# Fitting a minibinder to a greasy helix and its polar neighbors

How does one small protein cover an oily helix, a partly polar loop and a patch of strands where aromatic rings lie beside a negative charge? That is the problem posed by this site on a defensin-like protein from Acorus calamus.

Target sequence: MEAKRAVMFMFLVIFVSWGTMKAEASPCVVESSVFKPPCLDSSSCKATCIKYDCAFDGGCGGGSDPQCFCYKRTC

The starting minibinder has 79 residues and two helices: PSSEEAKLDLAEDYEMRELQKRFNAALEQTQAIVDVYGDEEIKEMGKMFKKLLEKEFEKKKKELREKYEKLFEEHRRNN

Predicted starting complex, target first:
Amino acid sequence: MEAKRAVMFMFLVIFVSWGTMKAEASPCVVESSVFKPPCLDSSSCKATCIKYDCAFDGGCGGGSDPQCFCYKRTC
Amino acid sequence: PSSEEAKLDLAEDYEMRELQKRFNAALEQTQAIVDVYGDEEIKEMGKMFKKLLEKEFEKKKKELREKYEKLFEEHRRNN
Repeated sequence: MEAKRAVMFMFLVIFVSWGTMKAEASPCVVESSVFKPPCLDSSSCKATCIKYDCAFDGGCGGGSDPQCFCYKRTC
Repeated sequence: PSSEEAKLDLAEDYEMRELQKRFNAALEQTQAIVDVYGDEEIKEMGKMFKKLLEKEFEKKKKELREKYEKLFEEHRRNN
């Protein structure tokens, strides 16, 4: 009885936290100003984006002609 | 695809991956609670609650796809 009520309360907390979560702001995606195409290694791209492009992340993209894209909080 | 379309694709992918991480964390929290008590009724409650979380996750995924569909449509119309 008491365990069942405690579990229901904890599930409610999880659900409310999940249900009231707003979508994060869209990241600003820009091509790296420094990384020389082609982008074949997302780890190298990420490192370049963080070190030289003031970004928080990066990765290779662009389909058949992959380029290094950096993710920034603002443009 | 154009450079702007590639950027929109990558932004959507990023947000979808973040949403997935948050969903997985909610599932892990749910299972951790169930594991503490271990009784069959609480295990069943946990299964039902996970189904509810999955339904909300699918709803949030749909909302995210619709957000980016509008952004793609706006880009296409402006060019």

Every structure and binding effect described here comes from computation, not measurement. Each candidate alters the incumbent, the best design so far, and its changes carry forward only if it ranks higher. Target residues are identified as such; all others belong to the binder.

## 1. Glu28 and Lys51

Problem: What comes of aspartate in place of Glu28 and glutamate in place of Lys51?

Solution: Predicted affinity holds steady. One side chain shortens and the other reverses charge, but neither has lasting contact with the target before or after.

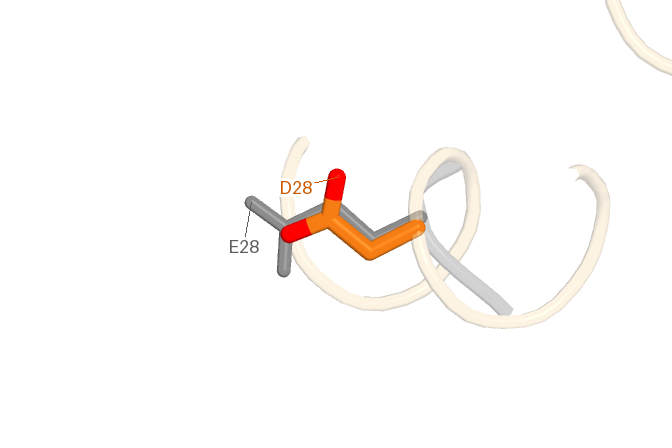
Aspartate in place of Glu28, with no target residue near enough to draw; close-ups show old side chains gray, new ones orange and target residues blue. Throughout, dashed lines are the polar contacts of just the one model drawn; the text goes by what most predictions agree on, which may be fewer bonds.

## 2. Arg22 and Ile33

Problem: How do tryptophan in place of Arg22 and valine in place of Ile33 fare?

Solution: The candidate ranks about level. Position 22 trades contact with target Met21 and a salt bridge to target Glu24 for packing against target Trp18. The smaller valine still reaches target Val7, Met10 and Phe11.

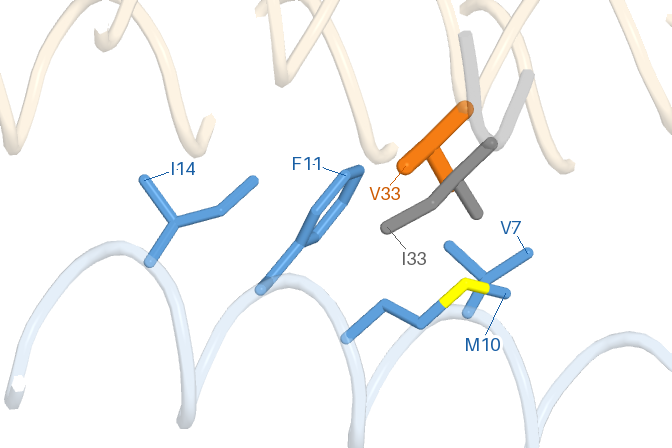
Valine in place of Ile33, with target Val7, Met10, Phe11 and Ile14.

## 3. His75

Problem: What does tyrosine in place of His75 do?

Solution: Expected affinity stays about the same. Neither ring, late in the second helix, steadily engages the target.

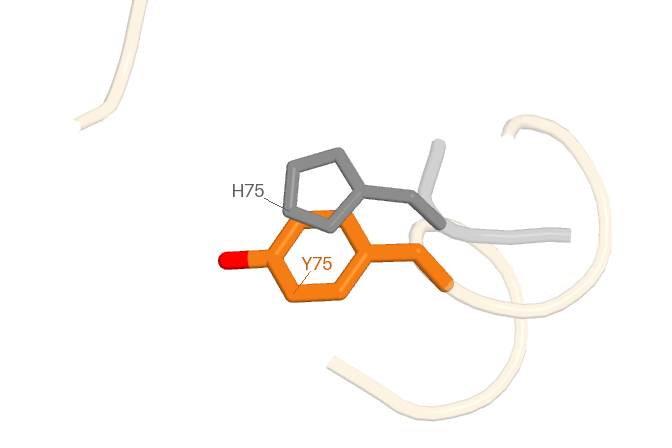
Tyrosine in place of His75, with no target residue nearby.

## 4. Phe23

Problem: What follows from histidine in place of Phe23?

Solution: Binding is about as likely, by the model. The smaller, more polar ring rests against target Trp18, as phenylalanine does.

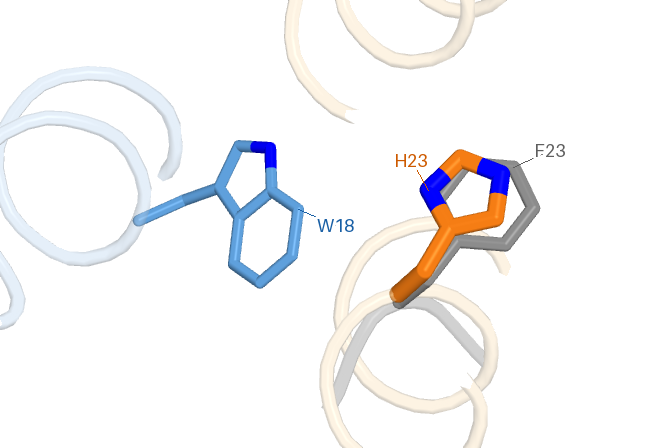
Histidine in place of Phe23, beside target Trp18.

## 5. Ile42

Problem: How does phenylalanine in place of Ile42 compare?

Solution: It ranks alongside the incumbent. The ring keeps target Val7 and adds target Ala3 and Lys4, while Glu41 stops packing against that lysine, perhaps offsetting the gain.

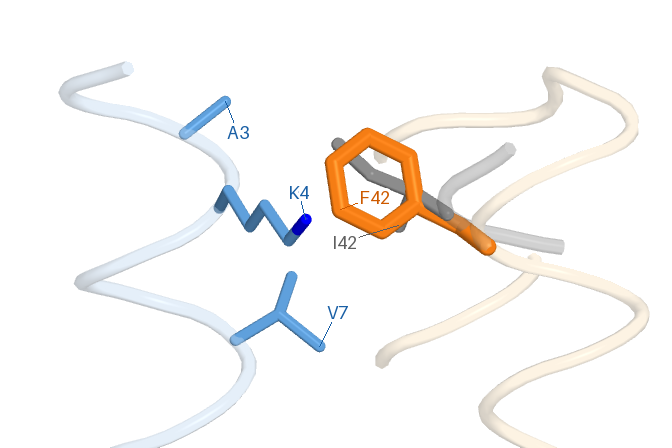
Phenylalanine in place of Ile42, with target Ala3, Lys4 and Val7.

## 6. Tyr14 and Glu56

Problem: What about lysine in place of Tyr14 and tryptophan in place of Glu56?

Solution: Predicted affinity is essentially unchanged. Lysine keeps tyrosine's contacts with target Pro27, Phe56 and Tyr71 and adds a salt bridge to target Asp57. Meanwhile, position 56 retains target Phe15 but loses target Trp18, and Glu15 loses its hydrogen bond to target Ser26.

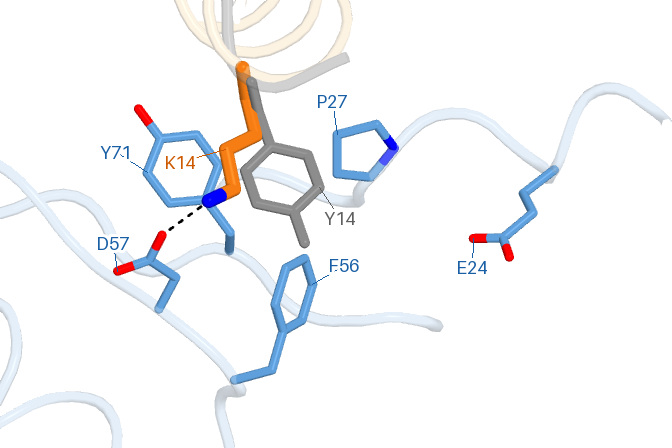
Lysine in place of Tyr14, with target Pro27, Phe56, Asp57 and Tyr71.

## 7. Pro1

Problem: What happens with serine in place of Pro1?

Solution: The ranking holds. Neither residue settles against the target from this loop at the chain's tip.

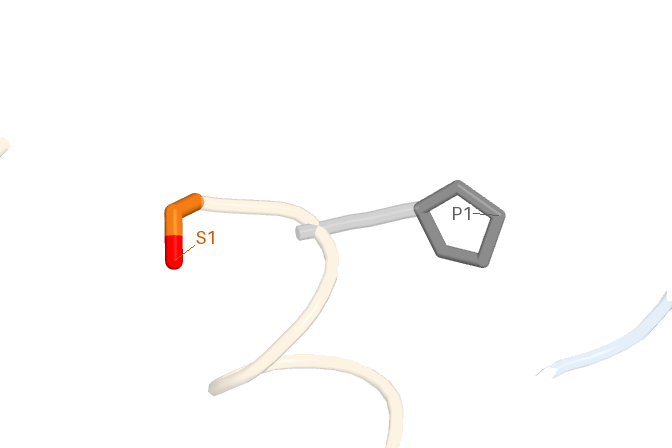
Serine in place of Pro1, with the old binder overlaid on the new pose and no target residue nearby.

## 8. Ala11

Problem: How does methionine in place of Ala11 fare?

Solution: No real effect on affinity is expected. Alanine touches target Pro27, whereas the longer methionine meets target Val29, exchanging one nonpolar partner for another.

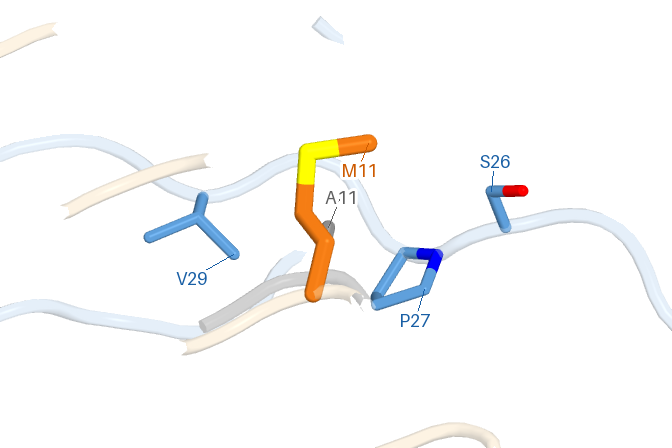
Methionine in place of Ala11, with target Ser26, Pro27 and Val29.

## 9. Phe23 and Glu41

Problem: What do leucine in place of Phe23 and isoleucine in place of Glu41 bring?

Solution: The candidate roughly ties. Leucine preserves contact with target Trp18. Isoleucine still lies against target Lys4 but cannot form glutamate's salt bridge. That bridge may be dispensable, though contacts also shift elsewhere.

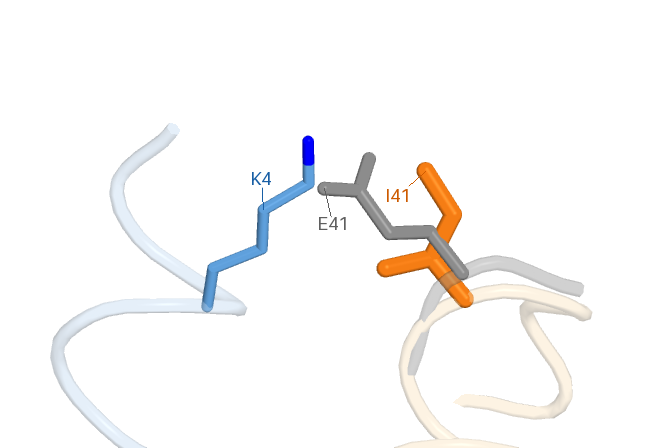
Isoleucine in place of Glu41, beside target Lys4.

## 10. Ile33

Problem: What results from threonine in place of Ile33?

Solution: Modelled affinity stays level. Threonine, branched like isoleucine but more polar, maintains contact with target Val7, Met10 and Phe11, although Tyr37 loses touch with that methionine.

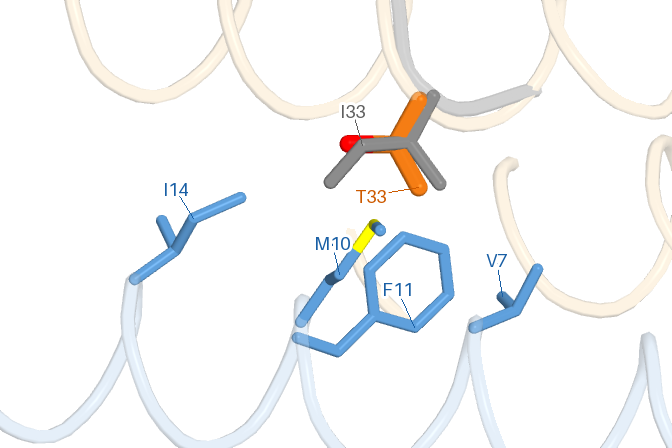
Threonine in place of Ile33, with target Val7, Met10, Phe11 and Ile14.

## 11. Ile42

Problem: Where does leucine in place of Ile42 rank?

Solution: It ranks about even. Leucine keeps target Val7 and adds target Lys4, but as with phenylalanine, the extra contact brings no predicted benefit.

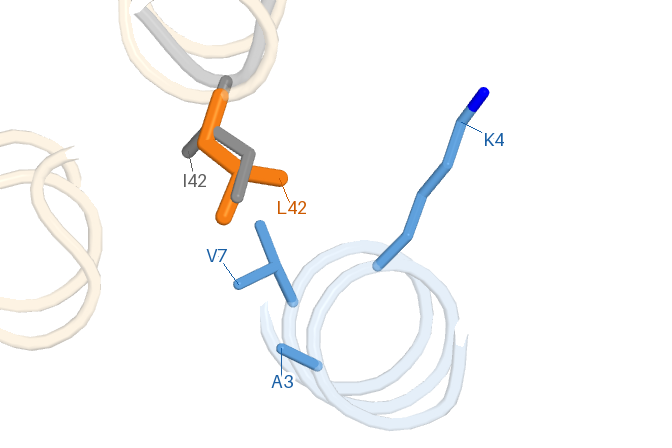
Leucine in place of Ile42, with target Ala3, Lys4 and Val7.

## 12. Leu10 and Phe23

Problem: What follows from isoleucine in place of Leu10 and glutamine in place of Phe23?

Solution: The model finds binding similarly likely. Isoleucine inherits leucine's contacts with target Val29, Phe69 and Tyr71. Position 23, Leu19 and Lys60 all let go of target Trp18, while Leu53 gains target Ile14. A ring at position 23 appears optional.

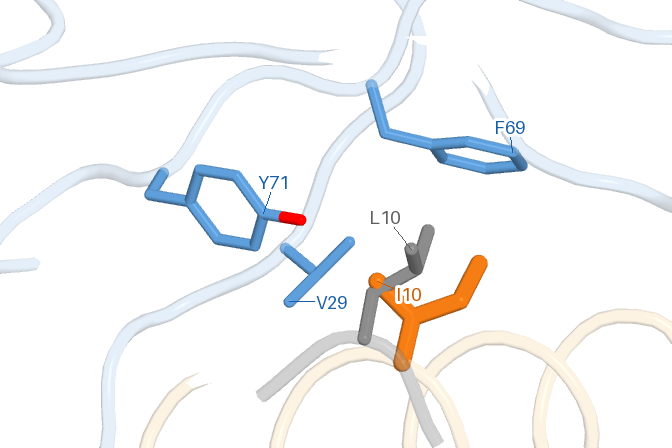
Isoleucine in place of Leu10, with target Val29, Phe69 and Tyr71.

## 13. Gly46

Problem: What does serine in place of Gly46 do?

Solution: Predicted affinity remains much the same. Glycine only grazes target Phe11, whereas serine sits against it, and Lys60 picks up target Met21. There seems to be room for a small side chain, but little reward.

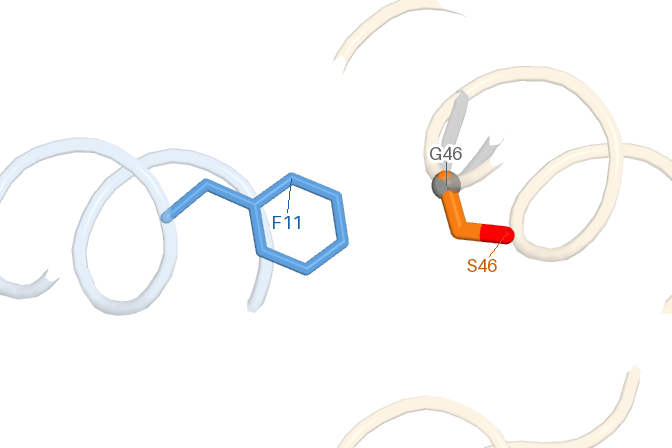
Serine in place of Gly46, beside target Phe11.

## 14. Tyr14

Problem: How does tryptophan in place of Tyr14 compare?

Solution: Predicted affinity increases, and this candidate becomes the incumbent. Tryptophan keeps the packing against target Pro27, Phe56 and Tyr71 and adds a hydrogen bond to target Asp57. Its indole offers a broad nonpolar face and an NH donor, a plausible match for rings bordered by an acid. The gain comes even though Lys7 loses target Phe69 and Leu10 loses target Tyr71.

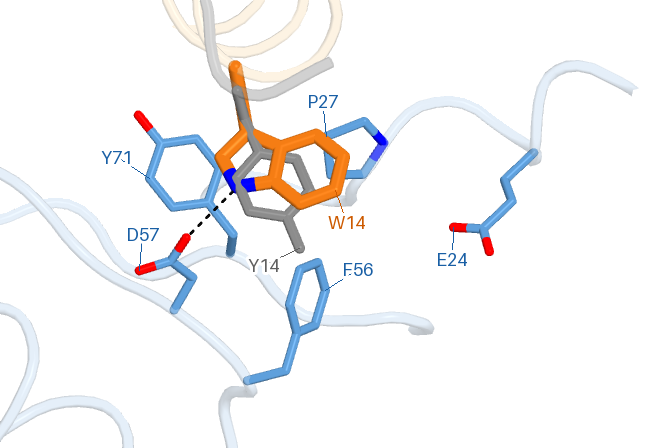
Tryptophan in place of Tyr14, with target Pro27, Phe56, Asp57 and Tyr71.

## 15. Phe49

Problem: What comes of tyrosine in place of Phe49?

Solution: The change is expected to reduce affinity, so Phe49 stays. Phenylalanine meets target Phe11, Ile14 and Phe15; tyrosine keeps the rings but loses the isoleucine, and neighboring contacts rearrange. Its hydroxyl may be costly to bury against this oily stretch of helix.

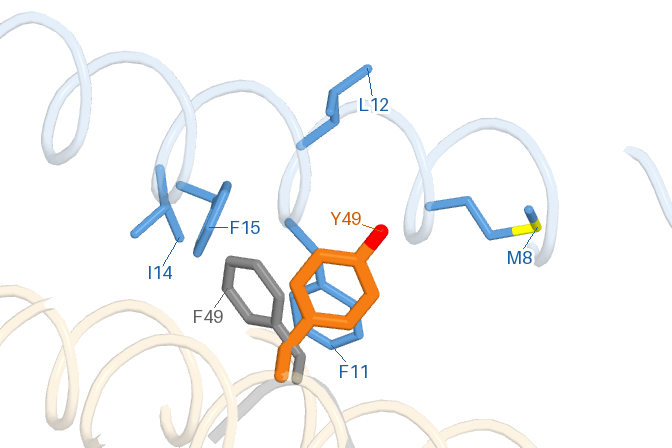
Tyrosine in place of Phe49, with target Met8, Phe11, Leu12, Ile14 and Phe15.

## 16. Thr30 and Leu53

Problem: What happens with tyrosine in place of Thr30 and serine in place of Leu53?

Solution: The candidate is more likely to bind, by the model, and both changes join Trp14 in the incumbent. Threonine reaches only target Phe11, while tyrosine spans target Phe11, Ile14 and Phe15. Leu53 merely brushes target Phe15, whereas Ser53 makes a backbone hydrogen bond with target Trp18.

Nearby, Val34 and Ile42 gain target Phe11, and a few contacts lapse, including that of Phe49 with target Ile14. Broader coverage of the helix, the hydrogen bond or both could be responsible, since the changes arrive together.

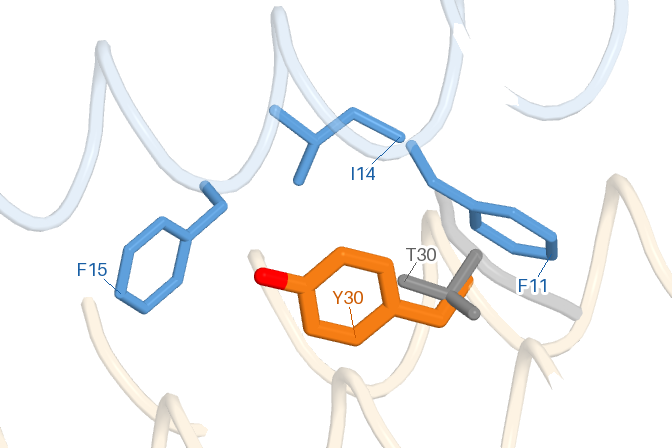
Tyrosine in place of Thr30, with target Phe11, Ile14 and Phe15.

## 17. Tyr30

Problem: How does arginine in place of Tyr30 fare?

Solution: Predicted affinity decreases sharply, and Tyr30 stays. The binder can no longer be placed reliably, so there are no new contacts to interpret. A likely cause is the charge introduced where tyrosine covers target Phe11, Ile14 and Phe15, none of which can neutralize it.

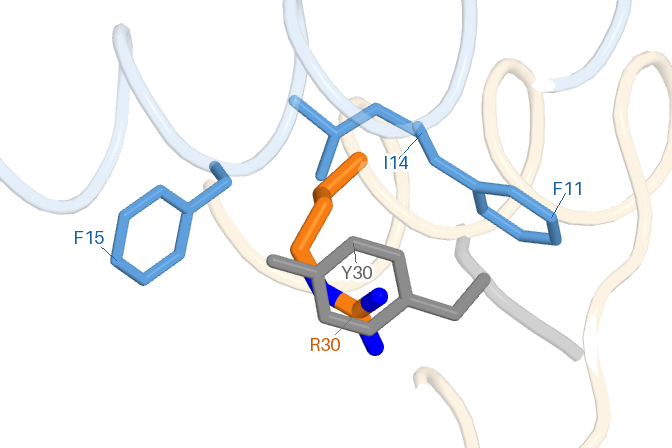
Arginine in place of Tyr30, overlaid on the earlier design's pose, with target Phe11, Ile14 and Phe15.

## 18. Trp14 and Tyr37

Problem: What about tyrosine in place of Trp14 and leucine in place of Tyr37?

Solution: The pair ranks far lower, and neither is kept. In the incumbent, Trp14 packs among the target's rings and hydrogen-bonds to target Asp57, while Tyr37 covers target Val7 and Met10. The candidate's pose is too uncertain to read, but disturbing both ends of the interface may explain the drop.

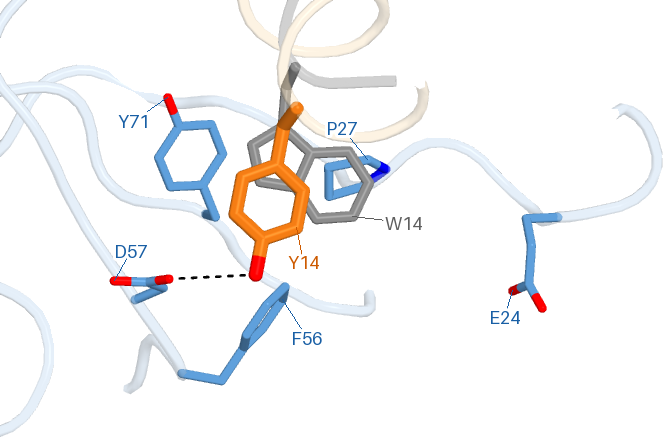
Tyrosine in place of Trp14, with target Glu24, Pro27, Phe56, Asp57 and Tyr71.

## 19. Trp14

Problem: What does tyrosine in place of Trp14 do alone?

Solution: The candidate is less likely to bind, by the model, so Trp14 remains. Tyrosine still meets target Pro27, Phe56 and Tyr71 but lacks the hydrogen bond to target Asp57. This loss is smaller than the pair's, suggesting that Leu37 adds to the damage, at least alongside Tyr14.

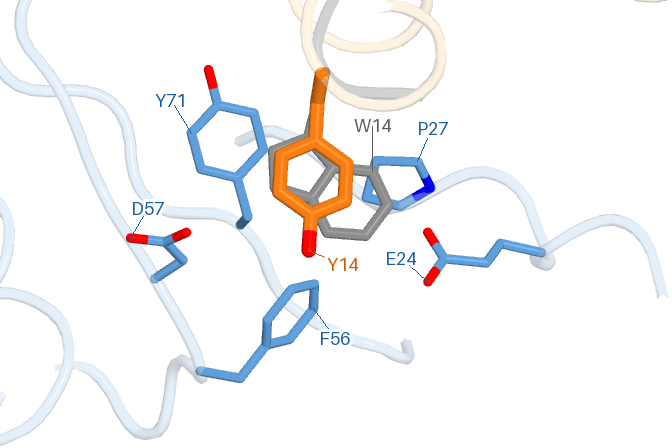
Tyrosine in place of Trp14, among target Pro27, Phe56, Asp57 and Tyr71.

## The resulting design

Candidate 16 is the best overall and ranks far higher than the start. It carries tryptophan in place of Tyr14, tyrosine in place of Thr30 and serine in place of Leu53.

Final sequence: PSSEEAKLDLAEDWEMRELQKRFNAALEQYQAIVDVYGDEEIKEMGKMFKKLSEKEFEKKKKELREKYEKLFEEHRRNN

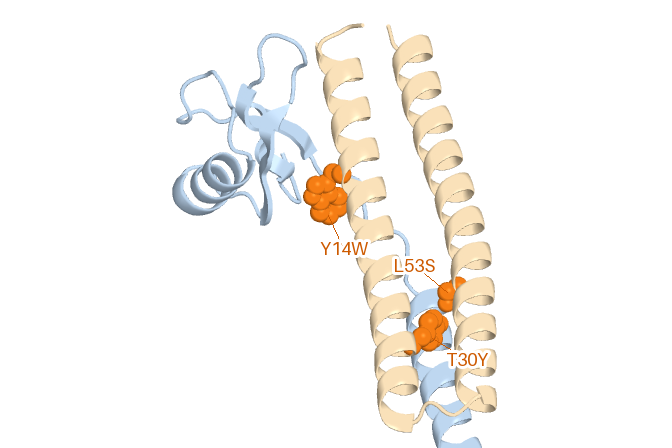
The whole final complex, with the target pale blue, the binder pale orange and side chains that differ from the start as orange spheres.

## What this target wants

By the target's strands, the predictions favor tryptophan at position 14, against target Pro27, Phe56 and Tyr71 and hydrogen-bonded to target Asp57. Reaching that acid may not suffice, since lysine does so without a gain, albeit alongside a second change.

Along the target's helix, they favor Tyr30 and Phe49 around target Phe11 and Phe15, with Ser53, tested only alongside a change at position 30, meeting target Trp18. Tyr37 looks worth keeping over target Val7 and Met10. In the confidently modelled final interface, Glu15, Lys67 and Tyr68 also hydrogen-bond to Ser26 in the target's loop, though no candidate changes them.

Positions 23, 33 and 42 tolerate the alternatives tried, and changes away from the interface make little predicted difference. The predictions argue against arginine at position 30, an added hydroxyl on Phe49, and tyrosine at position 14, especially together with leucine at 37.